The target is a BrnT family toxin from Pseudomonadota. Its binding site spans helices, strands and loops and is rich in lysine and arginine, with glutamates among them. All structures and binding outcomes here come from prediction, and none from measurement.

Target sequence: MDIEFDAGKRSKTLMERGLDFAHANEIFAGRHFTAEDAHENYSELRYITAGKLNDRMVIIVWTPRGKTRRIISMRKANERERKRYSERLD

Starting design, a 93-residue minibinder: RARTVTDTSDLGTLDLEFRDDGVRVRARSAARRLDRTFPLDAAARAALAAAGYDGSLDDPNVNVEFLTADTVAVFVDDYALDDWVKQELDLSQ

Predicted starting complex, target first:
Amino acid sequence: MDIEFDAGKRSKTLMERGLDFAHANEIFAGRHFTAEDAHENYSELRYITAGKLNDRMVIIVWTPRGKTRRIISMRKANERERKRYSERLD
Amino acid sequence: RARTVTDTSDLGTLDLEFRDDGVRVRARSAARRLDRTFPLDAAARAALAAAGYDGSLDDPNVNVEFLTADTVAVFVDDYALDDWVKQELDLSQ
Repeated sequence: MDIEFDAGKRSKTLMERGLDFAHANEIFAGRHFTAEDAHENYSELRYITAGKLNDRMVIIVWTPRGKTRRIISMRKANERERKRYSERLD
Repeated sequence: RARTVTDTSDLGTLDLEFRDDGVRVRARSAARRLDRTFPLDAAARAALAAAGYDGSLDDPNVNVEFLTADTVAVFVDDYALDDWVKQELDLSQ
């Protein structure tokens, strides 16, 4: 699937967190786990994916848009999340 | 009740405890071993308040990490706005 995103959000995330939305397909191409983000009051369906980028576990939030995945956010997994997802990704 | 946020990386280990008077940082790295309380800036305080942070957090919207051996970043995410506030803490000071 193709990737899309807000350009400003990409730039801020890259500058402040060192993570690039444009590399999101590396996460989806590797071992990953996706769950529906069933948080109430979202106006659109969202998914949370745990995967790896440069041998680091990352958390990515996205929504499907036709043939593309729209990347909403990307961050490093914290220790609790690493413990929770490590068996699925290692 | 204090909320502890932890991180472990190749730069070291972090244990942050958020309090009314700031954030207690317990950090161990190749360069440092410290236990100090740092003030939170106004933006970080406002972000924690907006997220409903009351010191009893099971909420994963606060994240911490080493940026360098001497610098820690605190991120407070706002999932409703898909944005965050960042405060950097200089451990060498």

Binder strand 1 meets target Glu79 and Arg82, and strand 5 meets target Lys76 and Asn78. Strands 6 and 7 lie against the target helix bearing Lys9, Lys12, Thr13, Glu16 and Arg17. Every substitution is in the binder, and each candidate is built on and compared with the working design, the best one so far.

Candidate 1 carries Y53F and F75Y. Binder Tyr53 has no lasting target contact, while Phe75 rests against target Glu16 and Arg17. Relative to the working design, predicted affinity is lowered. The new Tyr75 stays against Arg17 and hydrogen-bonds to the Glu16 backbone, and binder Phe53 remains unengaged. These contacts do not explain the decline, and neither substitution is kept.

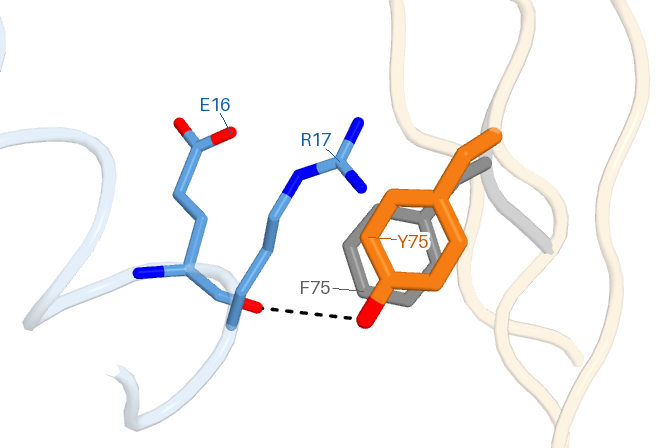
F75Y beside target Glu16 and Arg17, with the old side chain gray, the new one orange and target residues blue. Here and below, any dashes link polar atoms that lie close in one sampled model; some don't hold up in repeat predictions, and the text doesn't count them.

Candidate 2 pairs D7N with P60T. Binder Asp7 forms a salt bridge with target Arg82, and loop residue Pro60 grazes target Arg75 and Asn78. In this mutant, modelled binding is greatly diminished. The binder cannot be placed reliably, so its new contacts are unknown. Neutralizing the aspartate is a plausible cause, though the loop change may contribute.

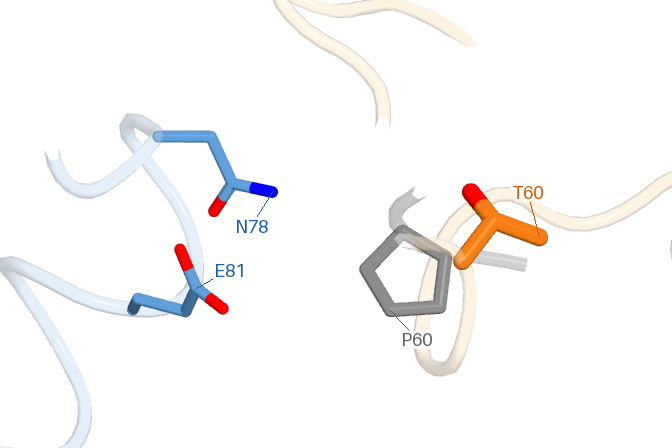
P60T with target Asn78 and Glu81.

Candidate 3 combines D7N and W84Q. Binder Asp7 pairs with target Arg82, while Trp84 covers target Lys9, Lys12, Thr13, Glu16 and Arg17 and hydrogen-bonds to Glu16. The computed result is far weaker binding, with no dependable arrangement of the complex. Losing a charge pair and a broad aromatic surface probably weakens separate parts of the interface at once.

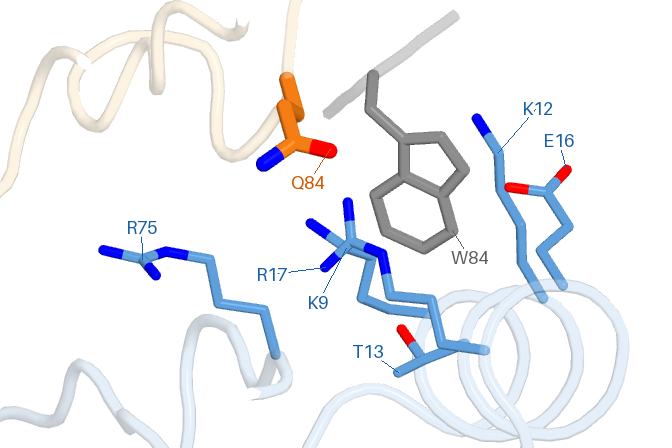
W84Q among target Lys9, Lys12, Thr13, Glu16, Arg17 and Arg75.

Candidate 4 introduces D58E, N63W, D82Y and K86I. Binder Asp58 brushes target Arg80, Asn63 hydrogen-bonds to target Asn78, and Lys86 to the backbone of target Glu16. Binder Asp82 bridges to target Arg46, leans on Ile72 and makes a backbone hydrogen bond with Lys9. Predicted binding comes out much weaker than for the working design, and the placement is uncertain. Bulky or nonpolar groups may suit these polar partners poorly, but no single substitution can be blamed.

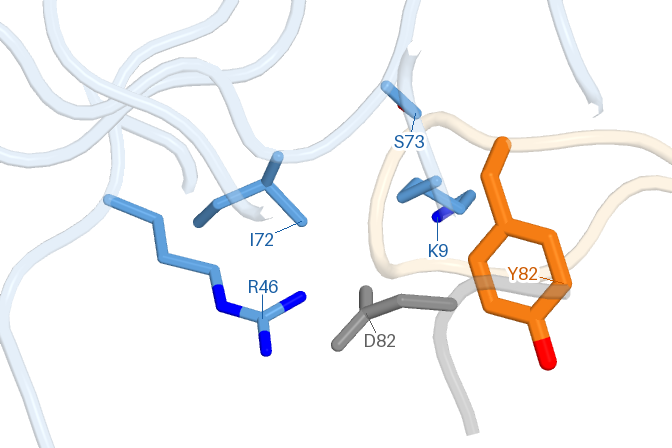
D82Y laid onto the earlier design's pose, near target Lys9, Arg46, Ile72 and Ser73.

Consider candidate 5, with T8E, S9N, E65D and F75K. Binder Thr8 hydrogen-bonds with target Glu79 and Arg82, Ser9 skims target Arg56, Glu65 pairs with target Lys76, and Phe75 lies against target Glu16 and Arg17. Expected affinity is sharply lowered, and no trustworthy complex emerges. Repulsion is a possible reason, since an acid would arrive near target Glu79 and a base near target Arg17.

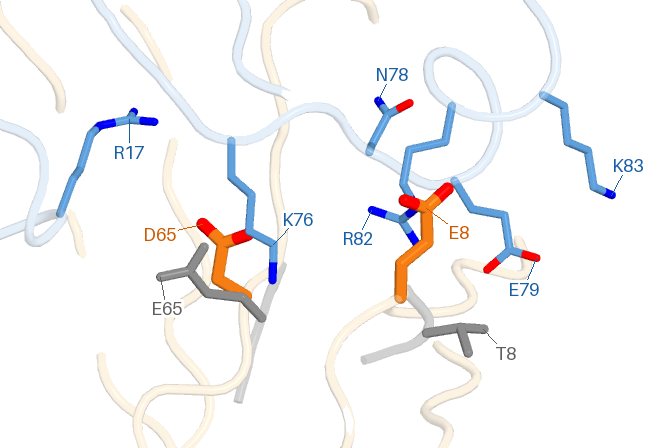
T8E and E65D laid onto the earlier design's pose, with target Lys76, Asn78, Glu79 and Arg82.

Candidate 6 carries Y53F, N63Q, W84F and K86R. Binder Tyr53 has no steady partner, Asn63 bonds to target Asn78, Trp84 covers the target helix from Lys9 to Arg17, and Lys86 holds target Glu16. The mutant's predicted binding is enhanced, and it becomes the working design. Binder Gln63 now hydrogen-bonds to target Arg17 and lies along Arg75. Binder Phe84 gives up Lys9 and the hydrogen bond to Glu16 but covers the other helix residues and gains a backbone hydrogen bond with target Lys12. Binder Arg86 rests on target Glu16, and Leu81 gains a backbone hydrogen bond with target Lys9. The longer amide and smaller ring may seat the binder better, although the credit belongs to the whole set.

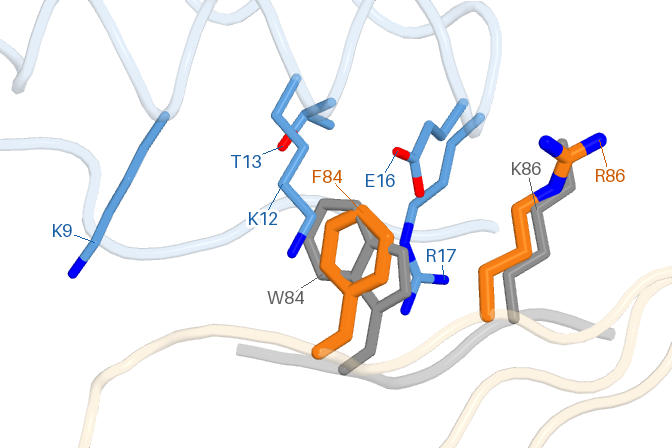
W84F and K86R with target Lys9, Lys12, Thr13, Glu16 and Arg17.

Candidate 7 makes D7E, L57V, D77V and L81V. Binder Asp7 and Asp77 form salt bridges with target Arg82 and Arg17 respectively, while Leu57 and Leu81 make backbone hydrogen bonds with target Arg80 and Lys9. Computation gives much weaker binding, without a reliable placement. Valine cannot replace the charge at binder position 77, and glutamate may be too long for position 7.

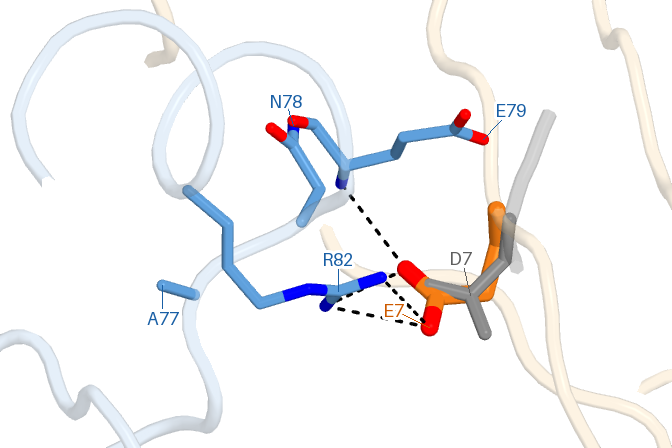
D7E near target Ala77, Asn78, Glu79 and Arg82.

Candidate 8 brings D7P, Q63M, D83R and F84I. Binder Asp7 pairs with target Arg82, Gln63 bonds to target Arg17, Asp83 pairs with target Lys12, and Phe84 covers the adjoining helix surface. Modelled binding comes out far weaker than for the working design. The geometry is unresolved, but likely costs include proline disturbing strand 1 and a positive charge facing target Lys12.

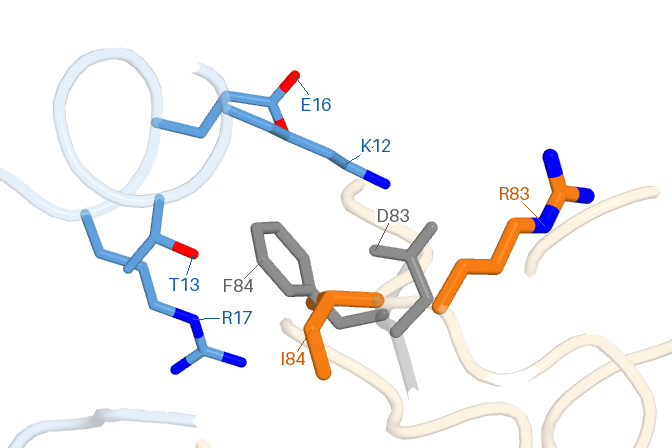
F84I and D83R laid onto the earlier design's pose, with target Lys12, Thr13, Glu16 and Arg17.

Consider D7S, D58S, Q63L and E65P in candidate 9. Binder Asp7, Asp58 and Glu65 bridge to target Arg82, Arg80 and Lys76 respectively, and Gln63 touches target Arg17 and Arg75. Predicted affinity is greatly lowered, and the binder finds no convincing position. Stripping acids from a surface that faces so many bases probably contributes, as may a proline within strand 5.

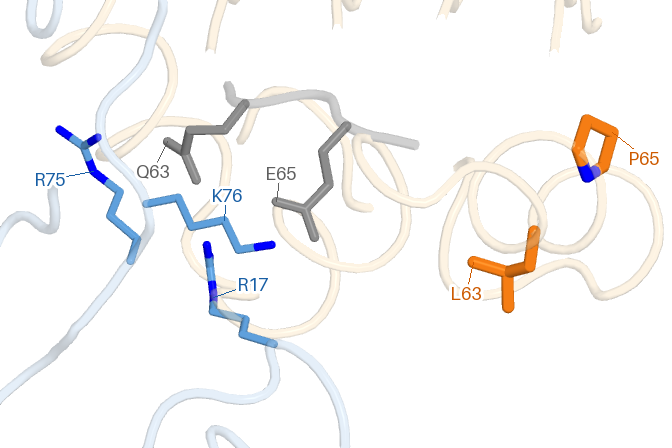
Q63L and E65P laid onto the earlier design's pose, with target Arg17, Arg75 and Lys76.

Candidate 10 carries T6R and L81Y. Binder Thr6 only just reaches target Glu79, and Leu81 has its backbone bond with target Lys9. In this mutant, predicted binding is roughly preserved, and the working design stays. Binder Arg6 lies against target Glu79 and Tyr81 against target Val61, without the Lys9 bond. Binder Ala80 gains a backbone bond with target Arg46, while Asp82 leaves target Ile72. Gains and losses appear to cancel.

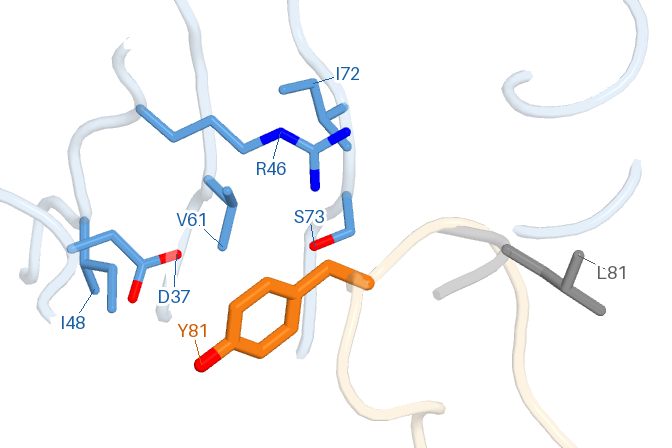
L81Y with the old binder laid onto the new pose, near target Arg46, Ile48, Val61 and Ile72.

Candidate 11 joins D7R and R86K. Binder Asp7 pairs with target Arg82, and Arg86 rests on target Glu16. The computed result is weaker binding. Binder Lys86 adds a salt bridge and a hydrogen bond with Glu16, but Arg7 puts positive charge beside target Arg82, and binder Thr8 and Leu57 lose hydrogen bonds. Repulsion at strand 1 seems to outweigh the lysine's new contacts.

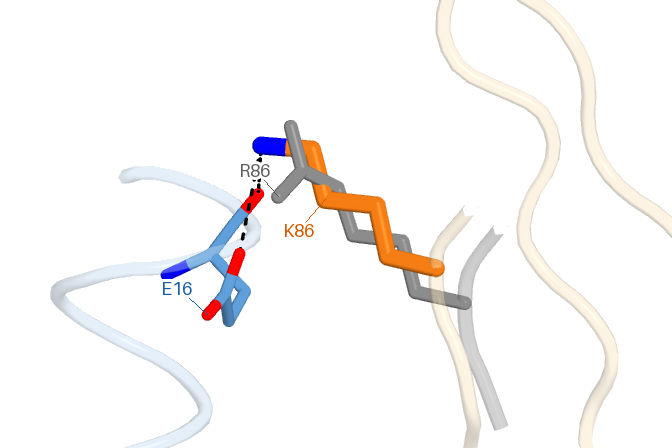
R86K beside target Glu16.

Candidate 12 combines P60G and F75Y. Binder Pro60 lightly touches target Arg75, Asn78 and Glu81, and Phe75 sits against target Glu16 and Arg17. Predicted binding comes out stronger, and this becomes the working design. Binder Gly60 remains peripheral, Tyr75 hydrogen-bonds to the backbone of target Glu16 while staying against Arg17, and binder Asp7 gains a backbone bond with target Glu79. The tyrosine makes the same contacts in candidate 1, which loses, so the gain may depend on a more flexible loop or on the substitutions inherited from candidate 6.

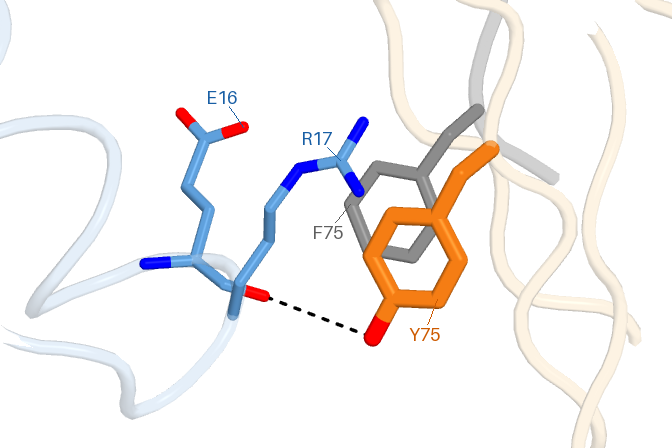
F75Y with target Glu16 and Arg17.

Consider candidate 13, with D77E, Y79D, F84Y and Q87S. Binder Asp77 bridges to target Arg17 and Arg75, Tyr79 leans on target His39, Phe84 covers the target helix, and Gln87 has no steady partner. Expected affinity is sharply lowered. Binder Tyr84 adds hydrogen bonds to target Lys12 and Glu16 but leaves Thr13. Binder Glu77 keeps only Arg17, Asp79 disengages, and Leu81 and Arg86 lose hydrogen bonds. The added hydroxyl apparently cannot offset these scattered losses.

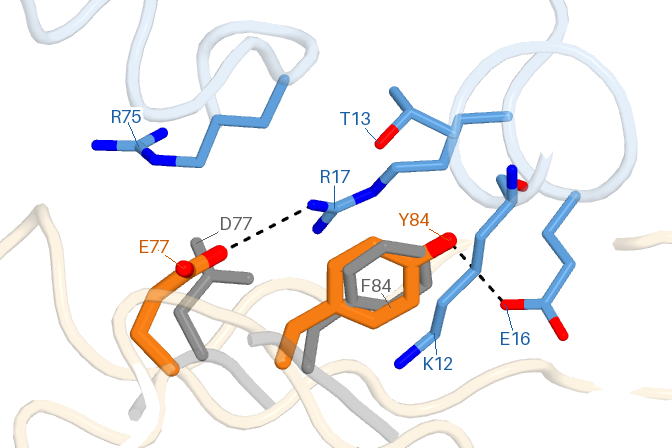
F84Y and D77E with target Lys12, Thr13, Glu16, Arg17 and Arg75.

Candidate 14 carries R28V, Y75F, Y79D and F84H. Binder Arg28 has no lasting contact, Tyr79 touches target His39, and Tyr75 and Phe84 share the target helix around Glu16 and Arg17. The mutant's modelled binding is greatly diminished. Binder Phe75 lacks the bond to the Glu16 backbone, Asp79 again disengages, and His84 bonds to Glu16 but covers less helix. Binder Asp77 also loses target Arg75. Reduced aromatic contact is a plausible cause, with Y79D a suspect shared with candidate 13.

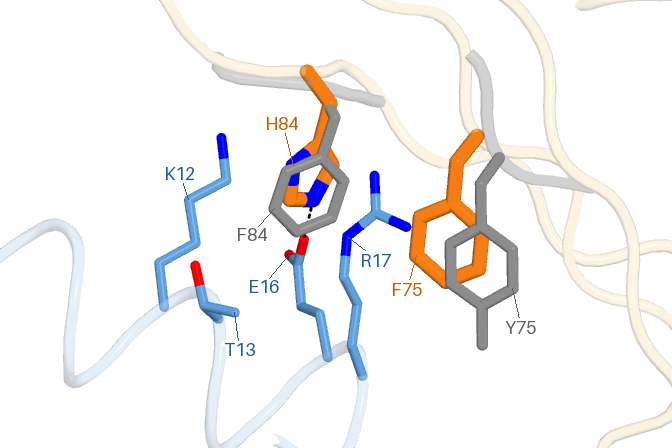
F84H and Y75F with target Lys12, Thr13, Glu16 and Arg17.

Candidate 15 makes Y75V, D82E, D83E and F84W. Binder Tyr75 and Phe84 lie against the target helix, while Asp82 and Asp83 pair with target Arg46 and Lys12. Computation gives far weaker binding and no reliable complex. Tryptophan is accommodated in the starting design, so suspicion falls more on the lost ring at position 75 or the lengthened acids.

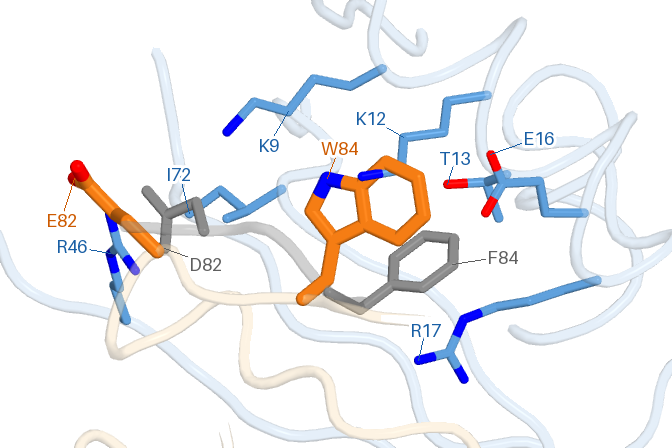
F84W and D82E laid onto the earlier design's pose, with target Lys9, Lys12, Glu16, Arg17, Arg46 and Ile72.

Candidate 16 introduces D58Y, Y75E, L81T and R86Y. Binder Asp58 pairs with target Arg80, Leu81 bonds with target Lys9, and Tyr75 and Arg86 both hydrogen-bond to the backbone of target Glu16. Predicted binding comes out much weaker than for the working design. Binder Tyr58 now meets target His39 and Ile48, and Glu75 bridges to target Arg17. Binder Thr81 and Tyr86 have no steady partners, and Thr8 and Gln63 lose hydrogen bonds. The binder seems to shift, acquiring contacts at the expense of established ones.

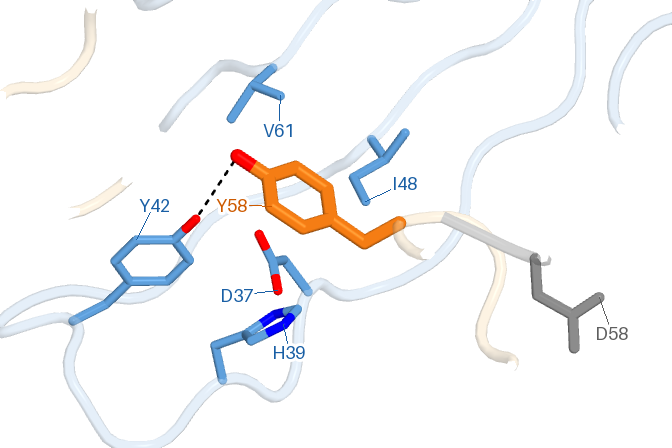
D58Y with the old binder laid onto the new pose, near target Asp37, His39, Tyr42, Ile48 and Val61.

Consider D7R and D82A in candidate 17. Binder Asp7 engages target Glu79 and Arg82, and binder Asp82 engages target Lys9, Arg46 and Ile72. Relative to the working design, predicted affinity is greatly lowered. Binder Arg7 again faces a like charge, and Ala82 keeps the Lys9 and Ile72 contacts but loses the Arg46 salt bridge. Binder Gly60 and Tyr79 gain backbone bonds, while Thr6 and Thr8 lose hydrogen bonds. The steeper fall than in candidate 11 suggests that the Arg46 bridge matters, though the candidates also differ elsewhere.

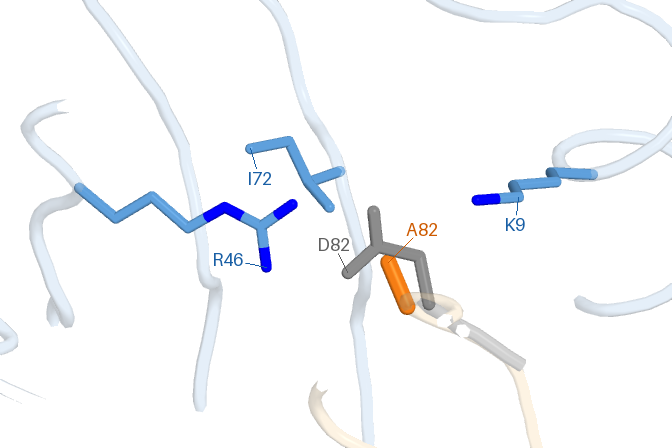
D82A with target Lys9, Arg46 and Ile72.

The best design overall is candidate 12, predicted to bind far better than the start. It carries Y53F, P60G, N63Q, F75Y, W84F and K86R.

Final sequence: RARTVTDTSDLGTLDLEFRDDGVRVRARSAARRLDRTFPLDAAARAALAAAGFDGSLDDGNVQVEFLTADTVAVYVDDYALDDFVRQELDLSQ

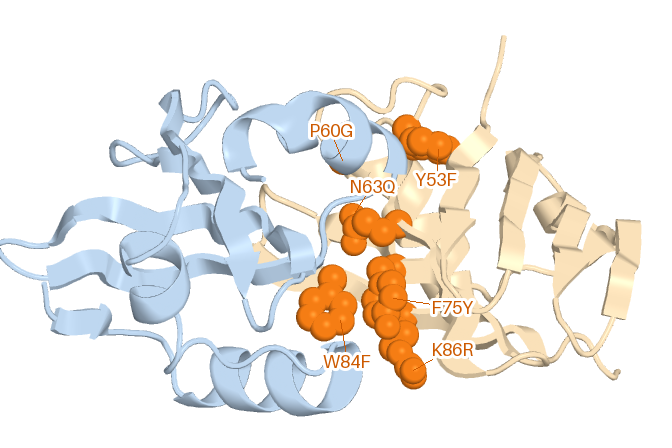
The whole final complex, with the target pale blue, the binder pale orange and side chains that differ from the start as orange spheres.

The predictions favor a binder that meets this target's bases with well-placed acids: Asp7 for target Arg82, Asp58 for Arg80, Glu65 for Lys76, Asp77 for Arg17 and Arg75, Asp82 for Arg46, and Asp83 for Lys12. They also favor aromatic rings, with binder Tyr75 and Phe84 on the target helix around Glu16 and Arg17, and Tyr79 on target His39. Hydrogen-bonding side chains complete the interface: binder Thr6 and Thr8 for target Glu79, Gln63 for target Arg17, and a long basic residue at position 86 for target Glu16.

Substitutions always come in groups here, so each positional preference is an inference. The most consistent warning concerns binder Asp7, whose every replacement accompanies weaker predicted binding. The predictions also disfavor combinations that remove, reverse or resize the other interface acids, put proline in a contacting strand, replace the rings at binder positions 75, 79 or 84 with nonaromatic side chains, or swap Phe84 for a more polar ring.